Substitutions in a nanobody against a Nitrospirota cytochrome c domain

The starting design was a nanobody modelled with all three CDR loops against a cytochrome c domain-containing protein from Nitrospirota. All structures and binding effects described here were computed, not measured.

Target: MRHTFRVKVVLGWVLALSAWCLTAQWVSAAEGDAAKGKSIYQSKCVNCHGTEGKGDGPLGQKVKPPATNFSSAESKKKSPEALQTTIENGVPKTSMMSWKKQLNEAEIQDVLAYVLSLRK

Starting nanobody: EVQLLESGGGLVQPGGSLRLSCAASGRTFIVLFQAWFRQAPGKERELVSEINGGGSANYADSVKGRFTISRDNSKNTLYLQMNSLKPEDTAVYYCNAILFIDGLIKEYWGQGTLVTVSS

Co-folded model of the target and the binder:
Amino acid sequence: MRHTFRVKVVLGWVLALSAWCLTAQWVSAAEGDAAKGKSIYQSKCVNCHGTEGKGDGPLGQKVKPPATNFSSAESKKKSPEALQTTIENGVPKTSMMSWKKQLNEAEIQDVLAYVLSLRK
Amino acid sequence: EVQLLESGGGLVQPGGSLRLSCAASGRTFIVLFQAWFRQAPGKERELVSEINGGGSANYADSVKGRFTISRDNSKNTLYLQMNSLKPEDTAVYYCNAILFIDGLIKEYWGQGTLVTVSS
Repeated sequence: MRHTFRVKVVLGWVLALSAWCLTAQWVSAAEGDAAKGKSIYQSKCVNCHGTEGKGDGPLGQKVKPPATNFSSAESKKKSPEALQTTIENGVPKTSMMSWKKQLNEAEIQDVLAYVLSLRK
Repeated sequence: EVQLLESGGGLVQPGGSLRLSCAASGRTFIVLFQAWFRQAPGKERELVSEINGGGSANYADSVKGRFTISRDNSKNTLYLQMNSLKPEDTAVYYCNAILFIDGLIKEYWGQGTLVTVSS
């Protein structure tokens, strides 16, 4: 009697954990907080990439190569995951620095969400 | 507050050499861009040389082959080696930087150092 009850409870927990893992992956992949991302973007990205992400910030054409326009055809071919990797690692031999020492994983997801909202 | 401190200017004869230095105060930063500009009396400020965060350098045509921009990351100091100086190189030379410091990307200018090339 007691062993059959424990098996039913264990099966219930396994199903709940599976549902939790799936929902966590969905939330992680899809839903950085763009409002928090806007604040990070305005303090750290805007001087090069501009308020609308067109690479037209006051320093955007001075840095070499020039800052990326997120709405360009070339930039729009990049997956959200590729953009995330660019933010984390930077672009070697350019003025685009790595951000993984400056921003934690949640903050990178937040700014990524905001950058994606600037794509037109 | 970050300051760019230029040194190495002075009076030199034609054909002579000078090395300009630009030291940045505030030791913790990442360099995104650095440059030397100059302004001769009655003229607009012009780019002399630039170096990006990745170390790629460019030069104005009037100084190519005579001037060399370099950076010592261990000393946070930008240099301009100026060889074969001409009277036309007489100007105030300004250090310029785009830095990531204190969580922000900002542009900085030095106060300038005078270079006079005259016999």

Numbering is sequential along each chain, not by an antibody scheme, and residues belong to the binder unless marked as the target's.

In CDR1, I30 and L32 rested on target M97, and F33 on target K62. In CDR2, E50 and N52 held target K64. CDR3 surrounded target K62 with N96, I98 and E107, laid F100 against target M97, W99 and Q102, and made backbone hydrogen bonds from G103 and I105 to target K44 and N47, respectively. Each trial modified the best design so far, called the reference.

Trial 1 was N96K + L104W, in CDR3. N96 had hydrogen-bonded to target K62, while L104 grazed target S43. Predicted binding fell far below the reference, and no reliable pose emerged. A lysine facing another lysine may have been repelled, though the bulky tryptophan could also have contributed.

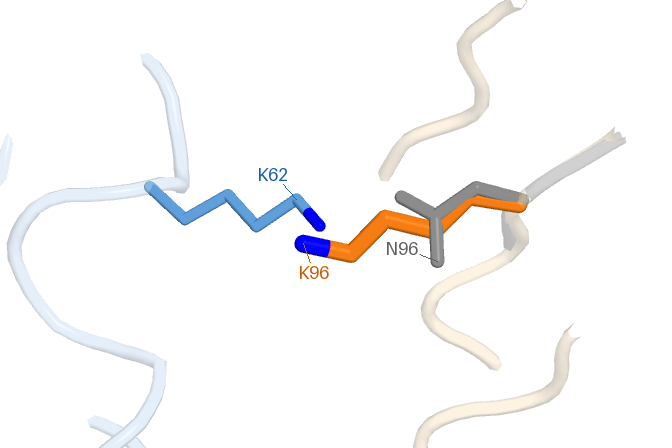
N96K overlaid on the reference pose near target K62, with the old side chain gray, the new one orange and target residues blue. Throughout, dashed lines are the polar contacts of just the one model drawn; the discussion ignores those that don't recur across predictions.

Trial 2 was F33N + K106G. F33 had lain against target K62, and K106, in CDR3, had no lasting partner. Against the reference, the variant ranked lower for predicted binding. It adopted a different pose, with N33 only brushing target S43 and K44. Losing the aromatic ring may have loosened the original arrangement, but neither substitution was tested alone.

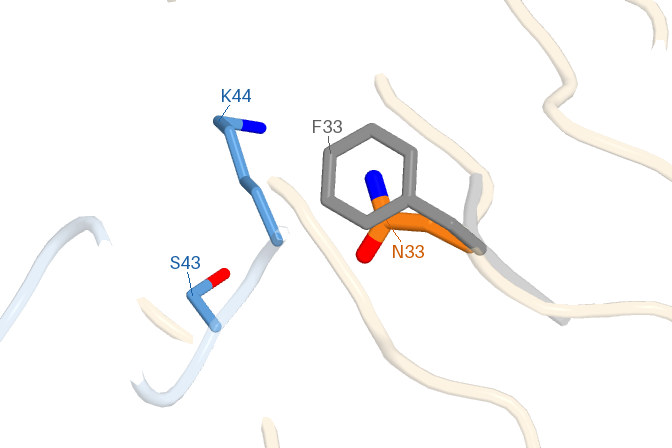
F33N near target S43 and K44, with the old binder overlaid on the new pose.

Trial 3, L32G, changed a CDR1 residue that touched target M97 and hydrogen-bonded through its backbone to target S95. With glycine installed, the nanobody was predicted to be a far inferior binder. It could not be placed with confidence. Glycine retains the backbone groups, so lost hydrophobic contact or added loop flexibility was the likelier cause.

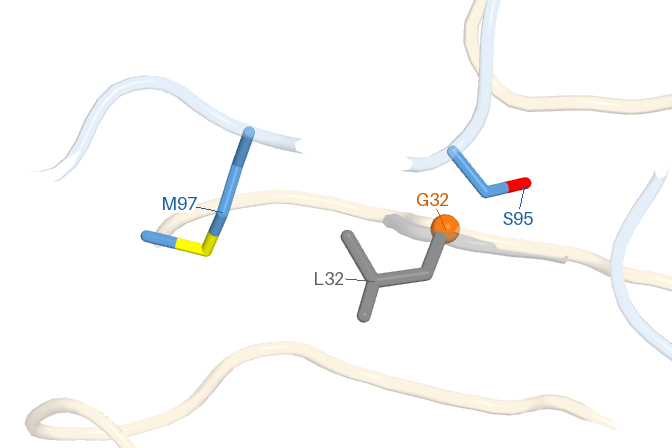
L32G overlaid on the reference pose, with target S95 and M97.

Trial 4, E107M, replaced a CDR3 glutamate that leaned on target L59 and formed a salt bridge with target K62. The computed verdict was severe impairment, with no dependable pose. Methionine could offer packing but no negative charge, suggesting that the salt bridge mattered.

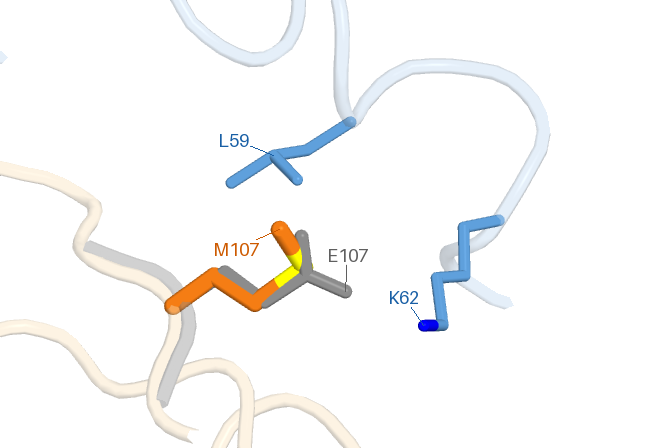
E107M overlaid on the reference pose, with target L59 and K62.

Trial 5 was I30E + I98L. I30 had contacted target M97, and I98 target L59 and K62. Predicted binding got much worse, and the placement became uncertain. A charge beside methionine and a differently branched side chain in CDR3 were both plausible causes.

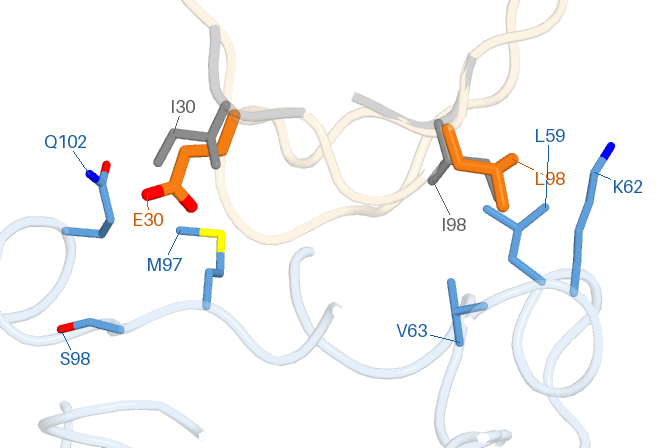
I30E + I98L overlaid on the reference pose, with target L59, K62, V63, M97, S98 and Q102.

Trial 6, F33W + F100Y, altered the ring on target K62 and the ring on target M97, W99 and Q102. The nanobody was expected to grip far less well, and no convincing complex formed. Both side chains stayed aromatic but grew, and this trial alone could not separate their effects.

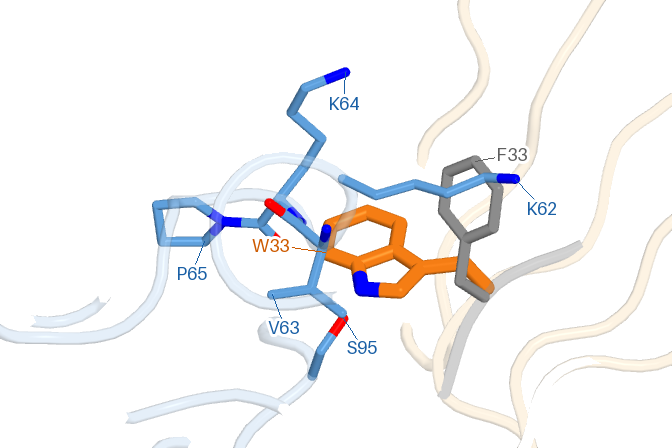
F33W overlaid on the reference pose, with target K62, V63, K64, P65 and S95.

Trial 7, N96L, replaced the amide that hydrogen-bonded to target K62. Modelled binding dropped sharply from the reference, leaving no trustworthy pose. Leucine is close to asparagine in size but cannot accept a side-chain hydrogen bond, so the lysine's charged tip probably lost a needed partner.

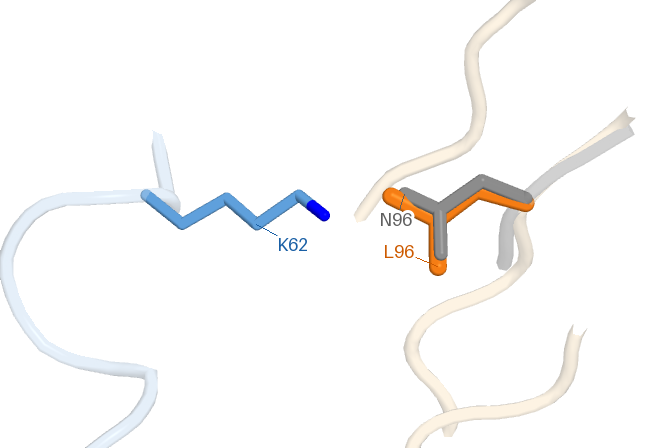
N96L overlaid on the reference pose, with target K62.

Trial 8 was I98H + G103Y. I98 had rested on target L59 and K62, and the G103 backbone had bonded to target K44. The variant ranked far below the reference for predicted binding, and its position was unresolved. A polar ring may have suited the hydrophobic contact poorly, or tyrosine may have strained a loop shape that needed glycine.

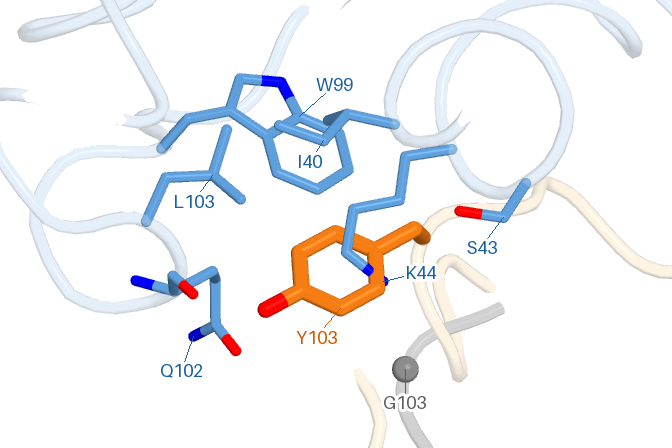
G103Y overlaid on the reference pose, with target I40, S43, K44, W99, Q102 and L103.

Trial 9, L32N, put a polar side chain where leucine had met target S95 and M97. This made a much poorer binder in the prediction, with no reliable pose. Together with L32G, it suggested that the position needed hydrophobic character as well as bulk.

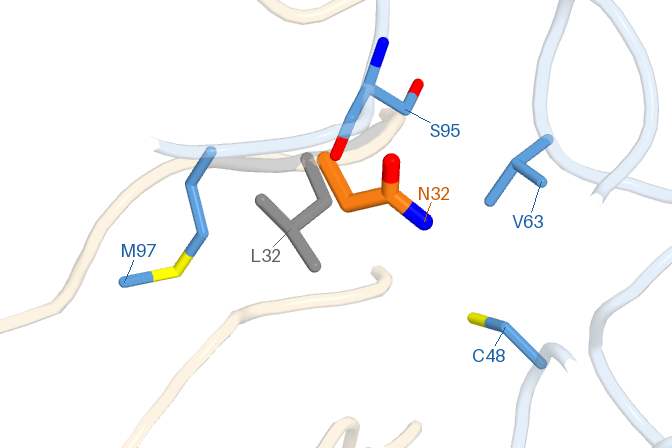
L32N overlaid on the reference pose, with target C48, V63, S95 and M97.

Trial 10 was E50Y + L104S. E50 had formed a salt bridge with target K64, and L104 had skimmed target S43. The predicted result was a large impairment, without a credible placement. Removal of the charge pair was a likely cause, though it was not isolated.

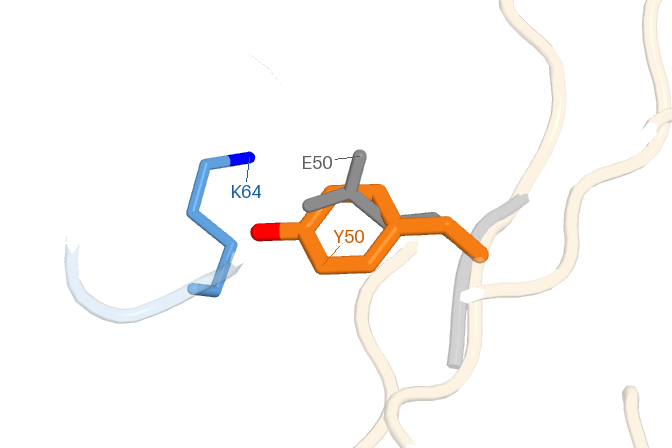
E50Y overlaid on the reference pose, with target K64.

Trial 11 was F33W alone, enlarging the ring that lay on target K62. Computed binding became much worse. The tryptophan settled against target V63 instead, perhaps because it could not fit where phenylalanine had. This substitution was therefore sufficient for a loss like that in trial 6.

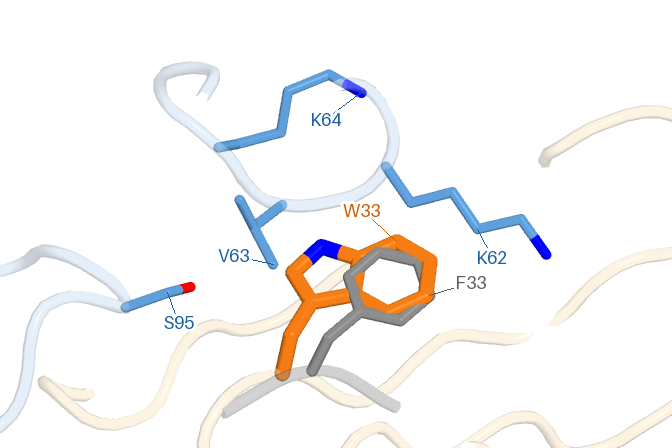
F33W with target K62, V63, K64 and S95.

Trial 12, L32K, introduced a charge where leucine had contacted target S95 and M97. The predicted grip was far weaker, and no pose could be trusted. Glycine, asparagine and lysine had all fared badly here, consistent with a need for nonpolar packing against the methionine.

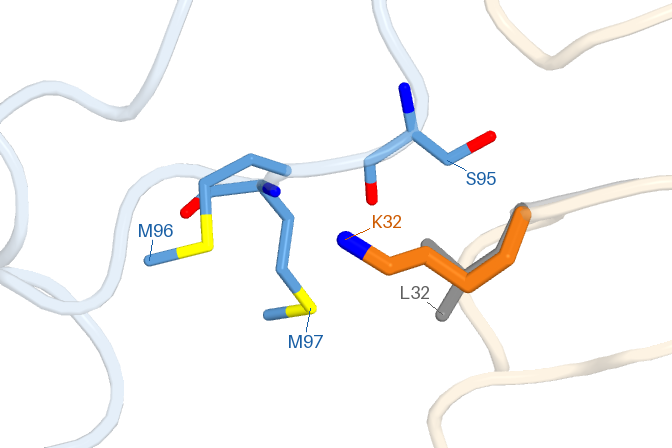
L32K overlaid on the reference pose, with target S95, M96 and M97.

Trial 13 was L104S + K106G. L104 had only grazed target S43, and K106 had no steady contact. Predicted binding rose, and the variant became the reference. S104 still brushed target S43 and G106 lightly met target L59, while L32 lost its packing on target M97. These contacts did not explain the gain, although shedding a positive charge near a lysine-rich surface may have helped. The result also cast suspicion on F33N and E50Y, the earlier partners of these substitutions.

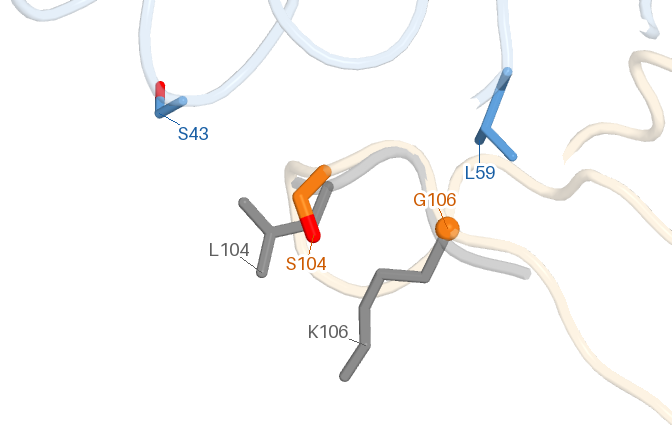
L104S + K106G with target S43 and L59.

Trial 14 was N52T + F100Y. In the new reference, N52 hydrogen-bonded to the backbone of target K64 and K93, and F100 lay on target M97, W99 and Q102. The variant ranked higher for predicted binding and became the reference. T52 kept the bond to target K93 and packed against target T94, while Y100 kept the same partners as F100. Elsewhere, L32 regained target M97, F33 reached target K64, and S56 met target K93. The pair may have seated CDR1 and CDR2 more closely, but neither substitution could be credited alone.

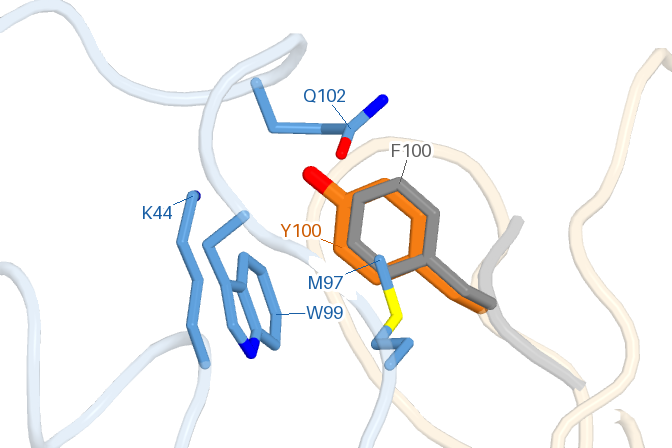
F100Y with target K44, M97, W99 and Q102.

Trial 15 was S56A + Y100W. S56, in CDR2, had touched target K93, and Y100 target M97, W99 and Q102. With both installed, the nanobody was predicted to be far inferior. Those contacts persisted, W100 added target K44 and I98 added target V63, but framework residue F37 lost target K62. The larger ring may have shifted the binder, or the serine hydroxyl may have mattered. Reaching more residues did not ensure a better fit.

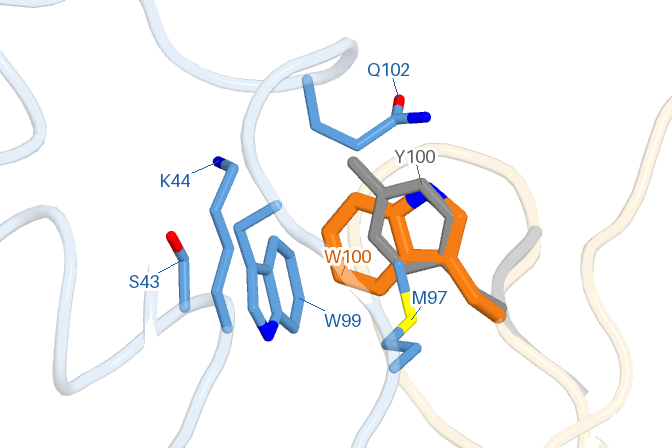
Y100W with target S43, K44, M97, W99 and Q102.

Trial 16 was G54N + N96D. G54, in CDR2, had lightly touched target K93 and T94, and N96 had hydrogen-bonded to target K62. The computed verdict was impairment. Yet D96 formed a salt bridge with target K62, and N54 bonded to the backbone of target V91 and T94 while contacting target P92 and K93. T52 lost its bond to target K93. That loss, or the cost of stripping water from the new polar groups, may have outweighed the additions.

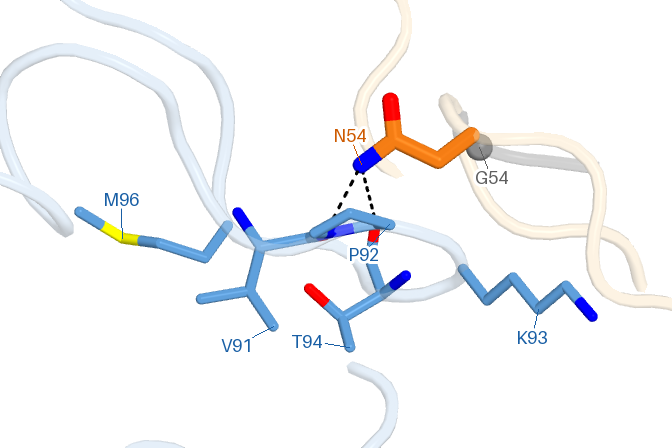
G54N with target V91, P92, K93, T94 and M96.

Trial 17, V31P, changed a CDR1 residue with no persistent target contact. Predicted binding got better, and this variant became the reference. Proline made no steady contact either, but T52 now also rested on target K64. Because proline restricts the backbone, it may have acted indirectly, steadying the loop between I30 and L32.

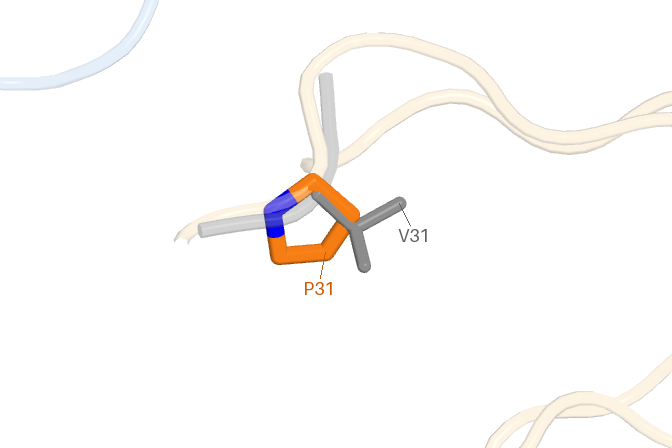
V31P, with no target residue close enough to be drawn.

Trial 18, G106L, added a side chain where glycine had skimmed target L59. The modelled grip was about the same, and the reference was kept. Leucine only brushed target N47 and L59, suggesting that this position offered little useful packing.

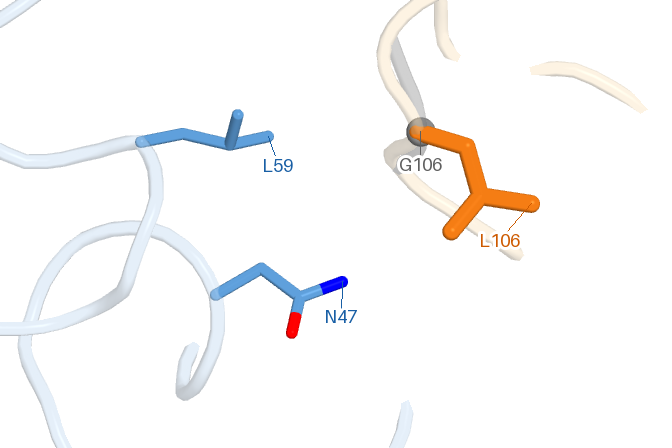
G106L with target N47 and L59.

Trial 19 was G54N + I98V. In the reference, G54 shared a backbone-to-backbone hydrogen bond with target T94, and I98 contacted target L59, K62 and V63. Predicted binding went down. N54 lay against target P92 and K93 without that bond, and the shorter V98 reached only target K62. L32 gained packing on target S95, but T52 lost target K64 and K93, and S56 lost target K93. Both variants carrying G54N thus broke the T52 hydrogen bond, hinting that asparagine disturbed CDR2, though thinner packing at 98 could also have contributed.

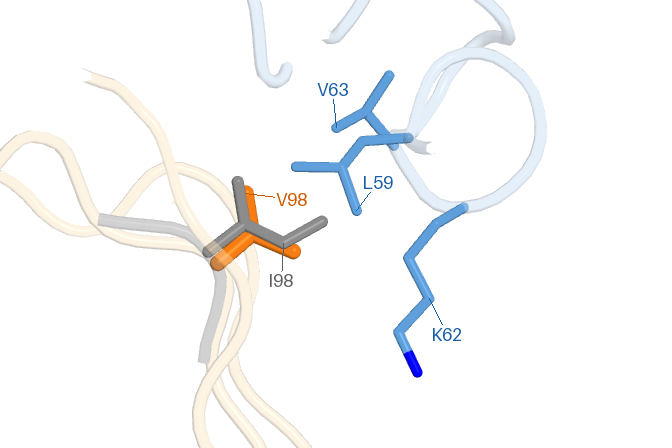
I98V with target L59, K62 and V63.

The best design came from trial 17 and carried V31P + N52T + F100Y + L104S + K106G. It ranked far above the start for predicted binding, with a confidently modelled interface.

Final nanobody: EVQLLESGGGLVQPGGSLRLSCAASGRTFIPLFQAWFRQAPGKERELVSEITGGGSANYADSVKGRFTISRDNSKNTLYLQMNSLKPEDTAVYYCNAILYIDGSIGEYWGQGTLVTVSS

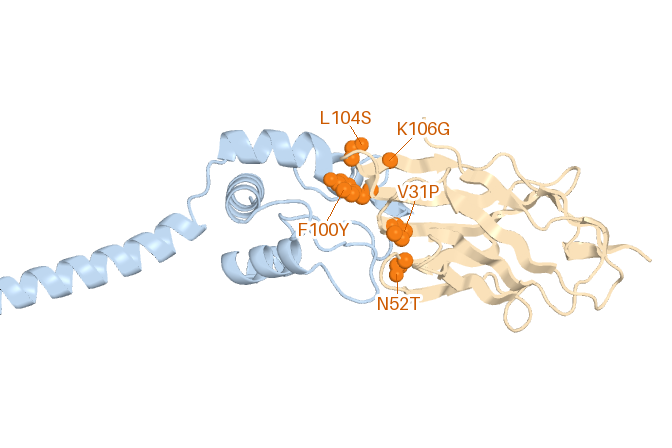
The final complex, with the target pale blue, the binder pale orange and side chains that differ from the start as orange spheres.

The predictions favored a binder that met the target's lysines with both polar partners and nonpolar packing. Target K62 was best served by an acid at 107, a neutral amide at 96, isoleucine at 98 and phenylalanine at 33, and target K64 by an acid at 50. Around target M97 and W99, they favored aliphatic residues at 30, 32 and 105 and a single aromatic ring at 100. Small residues at 52, 54 and 56 suited the target loop at K93 and T94, while the backbone at 103 and 105 held target K44 and N47.

Predicted gains came from a conservative pair at 52 and 100 and from positions with little direct contact: proline at 31, and serine at 104 together with glycine at 106, where leucine was also tolerated. The clearest things to avoid were glycine or polar residues at 32, tryptophan at 33, a hydrophobic residue at 96 and loss of the acid at 107. Paired substitutions argued, less directly, against asparagine at 54, tryptophan at 100, a charge at 96 and replacing E50 or I98.